# Substitutions in a minibinder for DNA protection during starvation protein

The target is DNA protection during starvation protein from Bacteroidia.

Target sequence: MKTNESTKVINLLNQVLSDLQVVYQNLRASHWLIKGNQFYQLHKFYEELYNETSEMVDEVAERILMLGGEPLHTYSDYLKASKITVVTKVPKGFESLKTVVDDQEYLLASYRSILDAADDNKDEGTVALMSDFIASTEKRLWMLHSTLA

Starting binder: MTKRTRELFREAAELAAELVRAGKMTQEEYQSKMFDLMMMESSLSPETYNEELIAFAEELLAQ

The two are predicted to dock like this:
Amino acid sequence: MKTNESTKVINLLNQVLSDLQVVYQNLRASHWLIKGNQFYQLHKFYEELYNETSEMVDEVAERILMLGGEPLHTYSDYLKASKITVVTKVPKGFESLKTVVDDQEYLLASYRSILDAADDNKDEGTVALMSDFIASTEKRLWMLHSTLA
Amino acid sequence: MTKRTRELFREAAELAAELVRAGKMTQEEYQSKMFDLMMMESSLSPETYNEELIAFAEELLAQ
């Protein structure tokens, strides 16, 4: 039986699921279209990050199911729900990373909001999942900021 | 990432930044080198990555 608190967590997870799906496609587009200086570095970076993002999508969708919710599961649902801006052009070189940083900072805030809601609900499984996402994303952002300084 | 690895990464970044300020490294070289260090982290054990960070810092100090 779902409670109001469980419904809030499920809704937040569906929001971030939709955002991750758009980020996933943005990263694939960046991988396909990146040009200029640092092509080989960025081509590999985008591929590794979209693979990681795909794994995170699966973990979030399965967590929603474990909580008794239904994950959003169509492209139209994802585009309607997501607040991530769809990438339509990929800048050359390291300038393409600005969108990645902005998206990861938005996602980080989302993970923290989900963690807070899950903690209020004694939902230790969702807290654990979000803690992992937060740590990984904080590390990525710290290294990206250090690189781009 | 362990505390030691974070400290080594931060030290490597600061050494490279000092070379940029001294005119011994361009900003583009800095970013490319730091990006390579970032990419290595996901594919190496923490112990091996720490060795790479130390080697990188030693190379910079030799300049």

All structures and binding effects here are model predictions, and experiments might show otherwise.

1. How does binding change when the binder carries phenylalanine 9 to tyrosine, arginine 10 to glutamate, phenylalanine 35 to lysine and tyrosine 49 to phenylalanine? Phe9 rests on target Trp142, Met143 and Ser146, while Phe35 nestles among target Gln41, Leu42, Phe45, Phe94, Leu97 and Thr147. Tyr49 grazes target Met143, and Arg10 has no steady partner. Predicted binding erodes sharply, and the mutant cannot be placed reliably. Burying lysine's charge in a mostly hydrophobic pocket is a likely cause, though no substitution is isolated. The starting design stays.

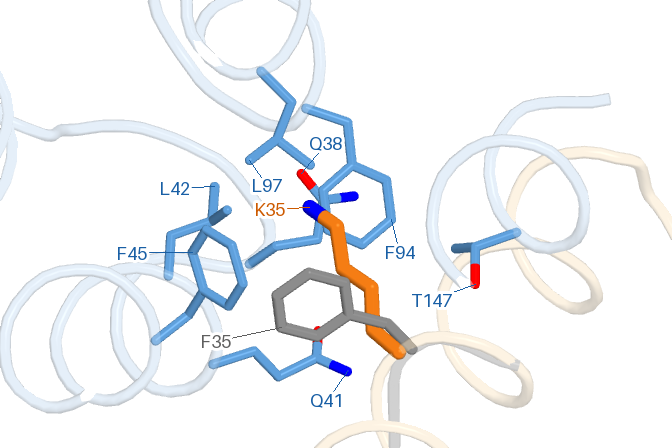
Phenylalanine 35 (gray) to lysine (orange), overlaid on the earlier pose, with target residues including Phe45, Phe94 and Leu97 in blue. Throughout, dashed lines are the polar contacts of just the one model drawn; the text goes by what most predictions agree on, which may be fewer bonds.

2. Does glutamate 41 to leucine improve binding? Glu41, on binder helix 2, touches target Met143 and forms a salt bridge with target Lys139. No, the mutant is predicted to bind worse. Leucine keeps the methionine contact but loses the charge pair, and a new hydrogen bond from binder Tyr49 to that lysine apparently cannot compensate.

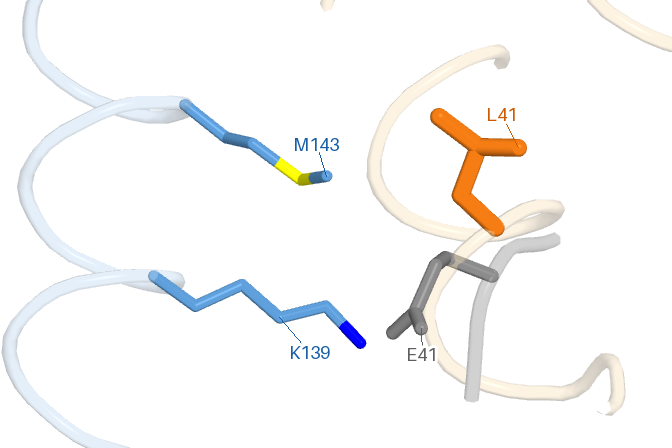
Glutamate 41 to leucine, beside target Lys139 and Met143.

3. How does arginine 6 to leucine stack up against the best design so far? Arg6, on binder helix 1, lies against target Trp142. The mutant falls behind in predicted binding. Leucine touches the same tryptophan, so the contacts do not explain the drop, though the aromatic ring may prefer a positively charged neighbor.

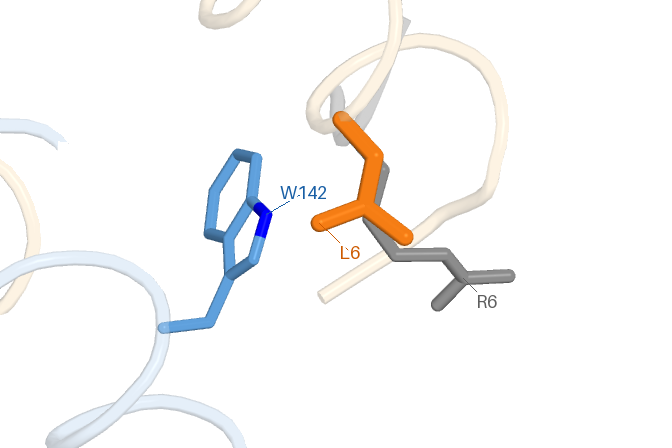
Arginine 6 to leucine, beside target Trp142.

4. What does phenylalanine 9 to tryptophan do to binding? Phe9, on binder helix 1, covers target Trp142, Met143 and Ser146. Predicted binding is about unchanged, and phenylalanine stays. Tryptophan preserves those contacts and adds a hydrogen bond to the serine, suggesting that a larger ring fits but offers no advantage.

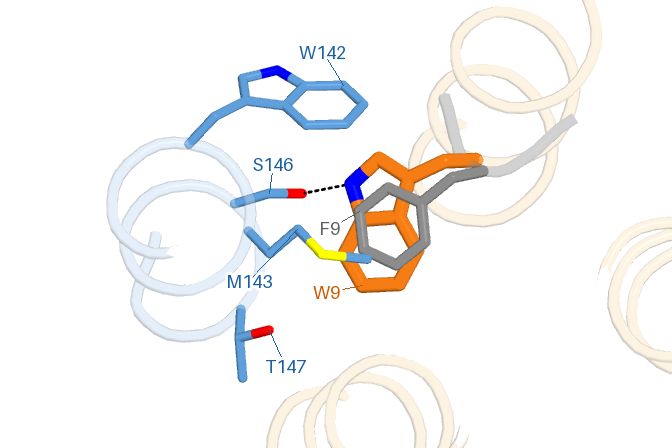
Phenylalanine 9 to tryptophan, with target Trp142, Met143 and Ser146.

5. Does glutamate 28 to methionine strengthen binding? Glu28, on binder helix 2, hydrogen-bonds to target Asn37 and Gln38. No, modelled binding stays about the same, and the substitution is dropped. Methionine only brushes the glutamine, so those hydrogen bonds seem to contribute little.

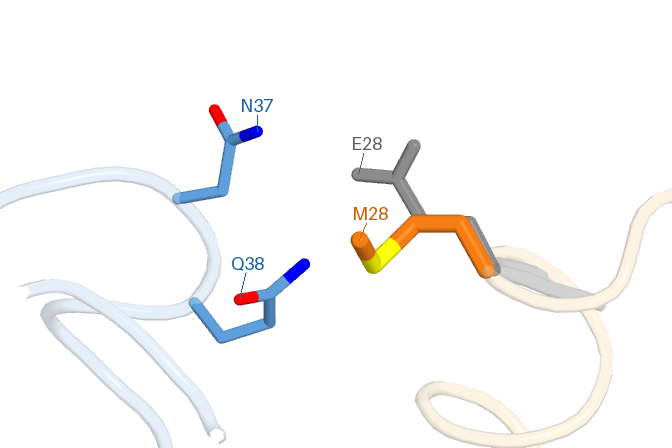
Glutamate 28 to methionine, near target Asn37 and Gln38.

6. How does tyrosine 30 to arginine compare with the best design so far? Tyr30, on binder helix 2, hydrogen-bonds to the backbone of target Ser146. The mutant comes out ahead in predicted binding and is carried forward. Arg30 bonds to the backbone of target Ser146, Thr147 and Ala149. Elsewhere, binder Gln31 gains packing against target Leu148, while binder Glu41 loses packing against target Lys139 but keeps its salt bridge. Arginine probably suits this spot because the end of the target's last helix exposes carbonyl oxygens to its positively charged donor group.

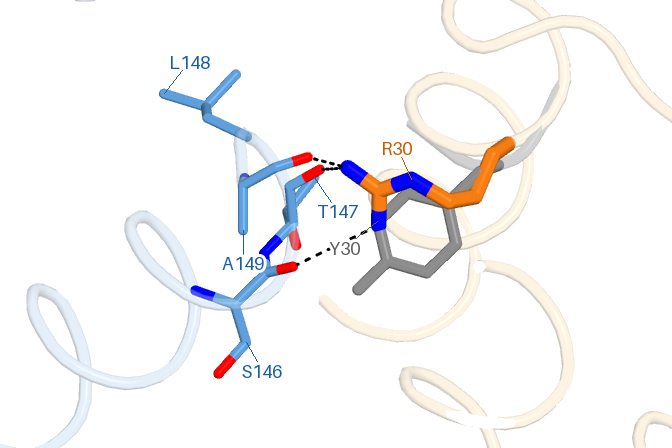
Tyrosine 30 to arginine, with target Ser146 through Ala149.

7. How does serine 43 to arginine affect binding? Ser43, on binder helix 2, makes no lasting target contact. It leaves predicted binding much as it is, so serine stays. Arginine forms a salt bridge with target Glu48, but the cost of shedding water and fixing a flexible side chain may cancel the benefit.

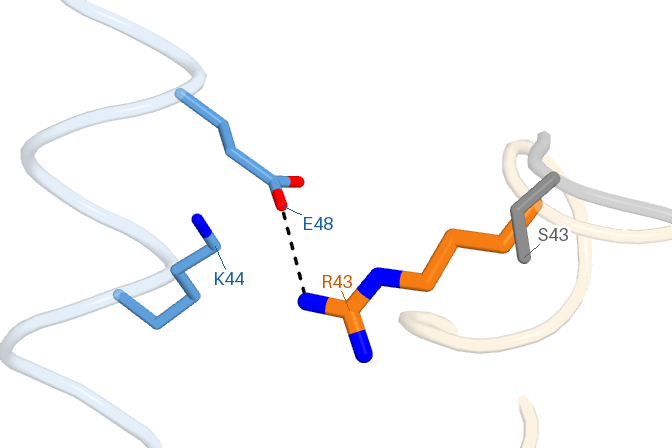
Serine 43 to arginine, near target Lys44 and Glu48.

8. Does methionine 39 to lysine tighten binding? Met39, on binder helix 2, leans on target Lys44 and Phe45. No, predicted binding is far worse, and no dependable arrangement of the complex emerges. Lysine probably spoils the nonpolar packing while bringing a like charge close to the target's lysine.

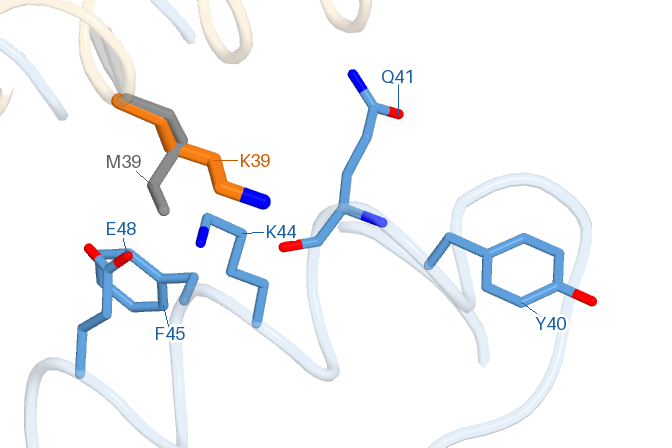
Methionine 39 to lysine, overlaid on the earlier pose, near target Lys44 and Phe45.

9. Where does methionine 40 to alanine stand against the best design so far? Met40, on binder helix 2, has no steady target partner. The mutant is roughly level in computed binding and is not kept. Alanine has no steady partner either, suggesting that this side chain matters little to the interface.

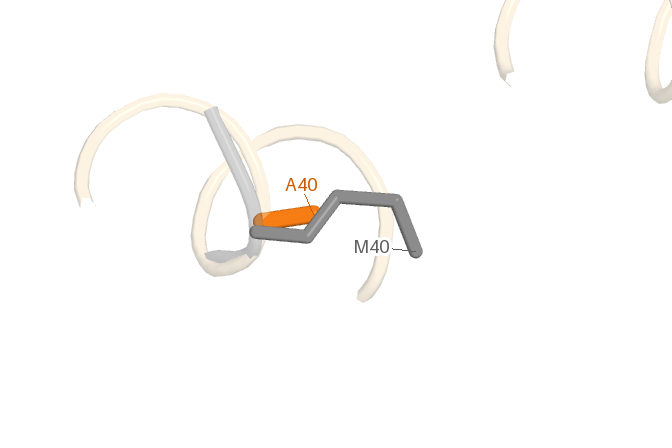
Methionine 40 to alanine, with no target residue near enough to draw.

10. What happens to binding with arginine 6 to methionine, arginine 30 to lysine, glutamine 31 to alanine and glutamate 41 to leucine together? Binder Arg6 touches target Trp142, and Arg30 bonds to the target's terminal backbone. Binder Gln31 contacts target Phe94 and Leu148, bonding to the latter's backbone, while binder Glu41 meets target Lys139 and Met143. Predicted binding erodes severely, leaving no trustworthy bound structure. Several polar interactions probably fail together. The position 41 substitution is unfavorable alone, but the shares of the others are unknown.

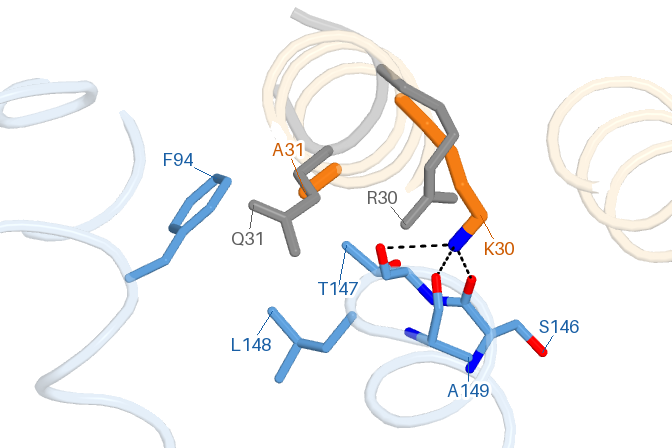
Arginine 30 to lysine and glutamine 31 to alanine, with target Phe94 and Ser146 through Ala149.

11. Does phenylalanine 35 to isoleucine improve binding? Phe35, on binder helix 2, occupies the pocket formed by target Gln41, Leu42, Phe45, Phe94, Leu97 and Thr147. No, the mutant is expected to bind worse. Isoleucine misses target Leu42 and Phe45, and binder Gln31 trades its hold on target Leu148 for packing against Thr147. The shorter, branched side chain probably underfills the pocket.

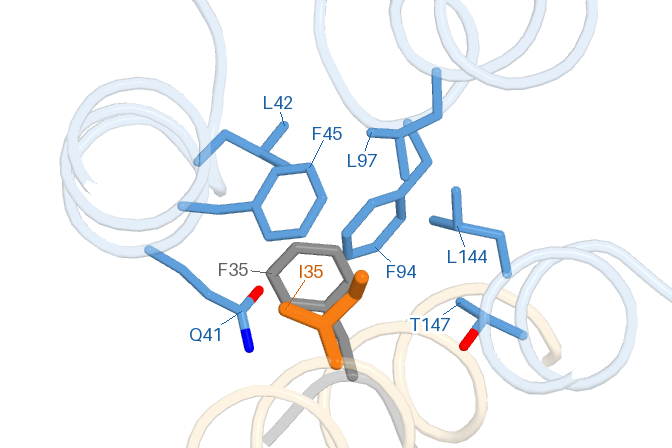
Phenylalanine 35 to isoleucine, among target Leu42, Phe45, Phe94 and Leu97.

12. How does glutamine 27 to methionine measure up to the best design so far? Gln27, on binder helix 2, hydrogen-bonds to the backbone of target Ala149. Predicted binding is roughly level, and glutamine stays. Methionine rests against the same alanine, so packing seems able to stand in for the bond.

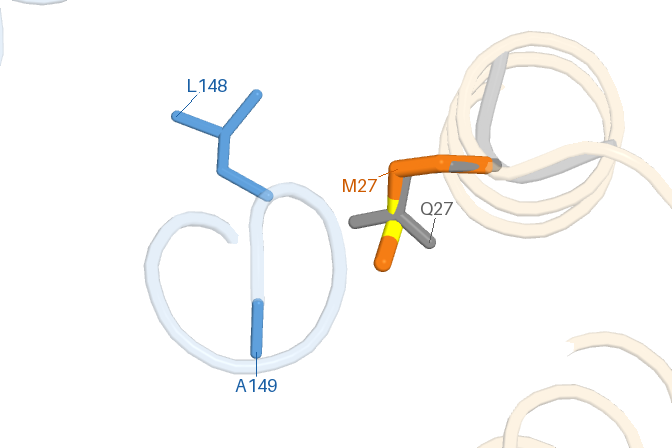
Glutamine 27 to methionine, beside target Leu148 and Ala149.

13. How does methionine 38 to isoleucine change binding? Met38, on binder helix 2, fits against target Phe45, Met143 and Leu144. It erodes predicted binding. Isoleucine keeps the other contacts but loses target Phe45, probably because it lacks methionine's reach and flexibility.

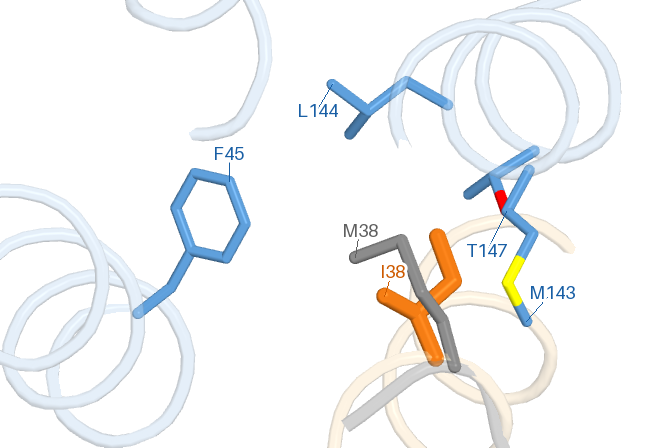
Methionine 38 to isoleucine, with target Phe45, Met143 and Leu144.

14. Does phenylalanine 9 to glutamine help binding? Binder Phe9 sits against target Trp142, Met143 and Ser146. No, modelled binding is much worse. Glutamine retains only the tryptophan contact. Binder Met1 also loses target Met143, and binder Gln31 shifts from target Leu148 to Thr147. Since tryptophan is tolerated here, this patch appears to need a broad, largely nonpolar side chain.

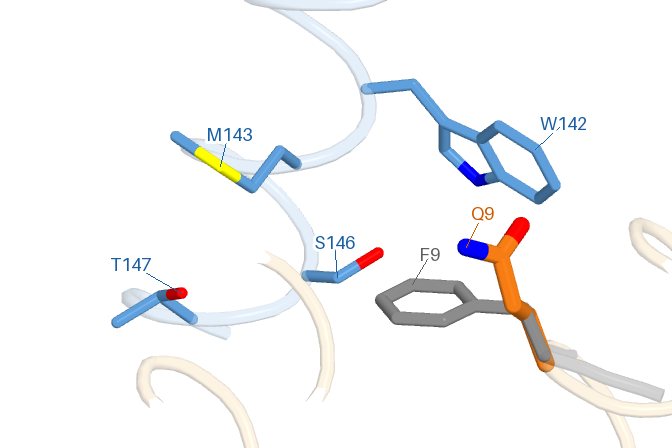
Phenylalanine 9 to glutamine, with target Trp142, Met143 and Ser146.

15. How does phenylalanine 35 to tyrosine fare against the best design so far? Binder Phe35 fills the pocket lined by target Leu42, Phe45, Phe94 and Leu97. The mutant falls far behind in predicted binding, and its position on the target is uncertain. Tyrosine adds only a hydroxyl, so the pocket probably lacks either room or a hydrogen-bond partner for it.

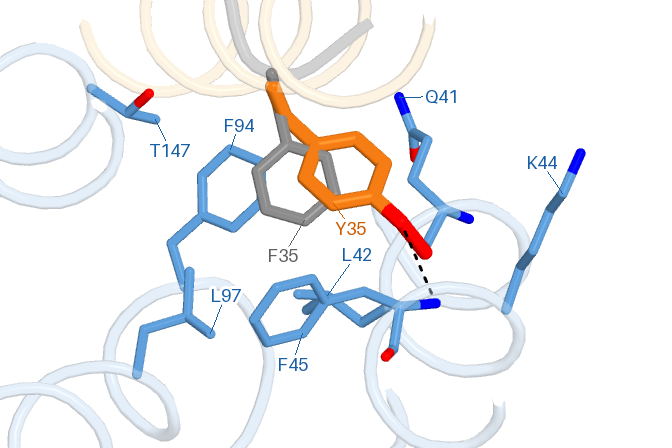
Phenylalanine 35 to tyrosine, overlaid on the earlier pose, among target Leu42, Phe45, Phe94 and Leu97.

16. How do alanine 13 to asparagine, alanine 17 to lysine, glutamate 52 to arginine and alanine 57 to isoleucine together change binding? The first pair lies on binder helix 1 and the second on helix 3, and none of the old residues steadily touches the target. They boost predicted binding, and all are kept. Asn13 hydrogen-bonds to the backbone of target Ser146, Lys17 grazes target Ala149, and binder Arg52 and Ile57 make no lasting target contact. Binder Glu41 regains packing against target Lys139, while binder Gln31 loses packing against target Leu148. The new hydrogen bond may help, but no mutant separates it from the other changes.

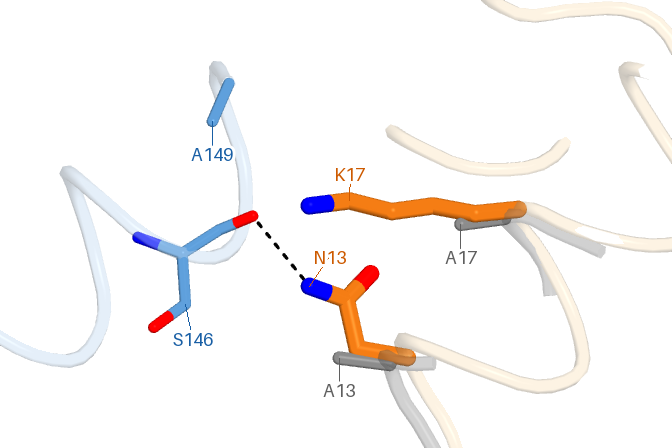
Alanine 13 to asparagine and alanine 17 to lysine, near target Ser146 and Ala149.

The best design overall combines the substitutions of mutants 6 and 16, carrying Asn13, Lys17, Arg30, Arg52 and Ile57. It is predicted to bind far better than the starting binder.

Final binder: MTKRTRELFREANELAKELVRAGKMTQEERQSKMFDLMMMESSLSPETYNERLIAFIEELLAQ

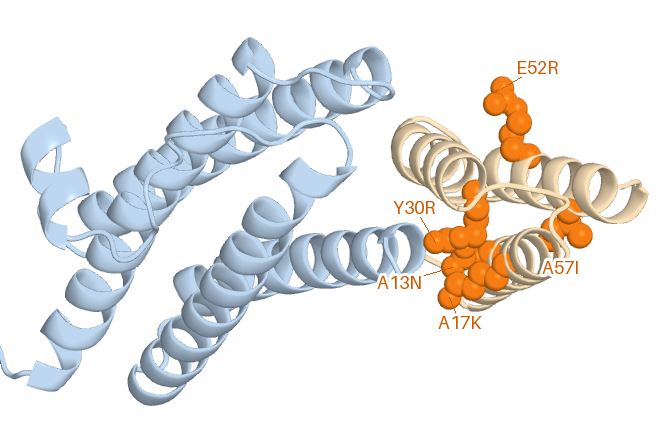
The final complex, with the target in pale blue, the binder in pale orange and side chains that differ from the start as orange spheres.

The predictions favor a closely fitted hydrophobic center on the binder: phenylalanine at 35 for the target's pocket, long, flexible nonpolar side chains such as methionine at 38 and 39 against target Phe45, and phenylalanine or tryptophan at 9 over target Trp142 and Met143.

Around that center, they favor binder Arg6 against target Trp142, binder Glu41 paired with target Lys139, and hydrogen-bond donors facing the backbone at the target's C-terminal end. Binder Arg30 has the clearest support among those donors, while Asn13 and Gln31 are tested only in combination.

They disfavor a smaller or more polar side chain at binder position 35, a short branched one at 38, a positive charge at 39, glutamine at 9, and leucine at 6 or 41. The substitutions tried at 27, 28, 40 and 43 make little predicted difference.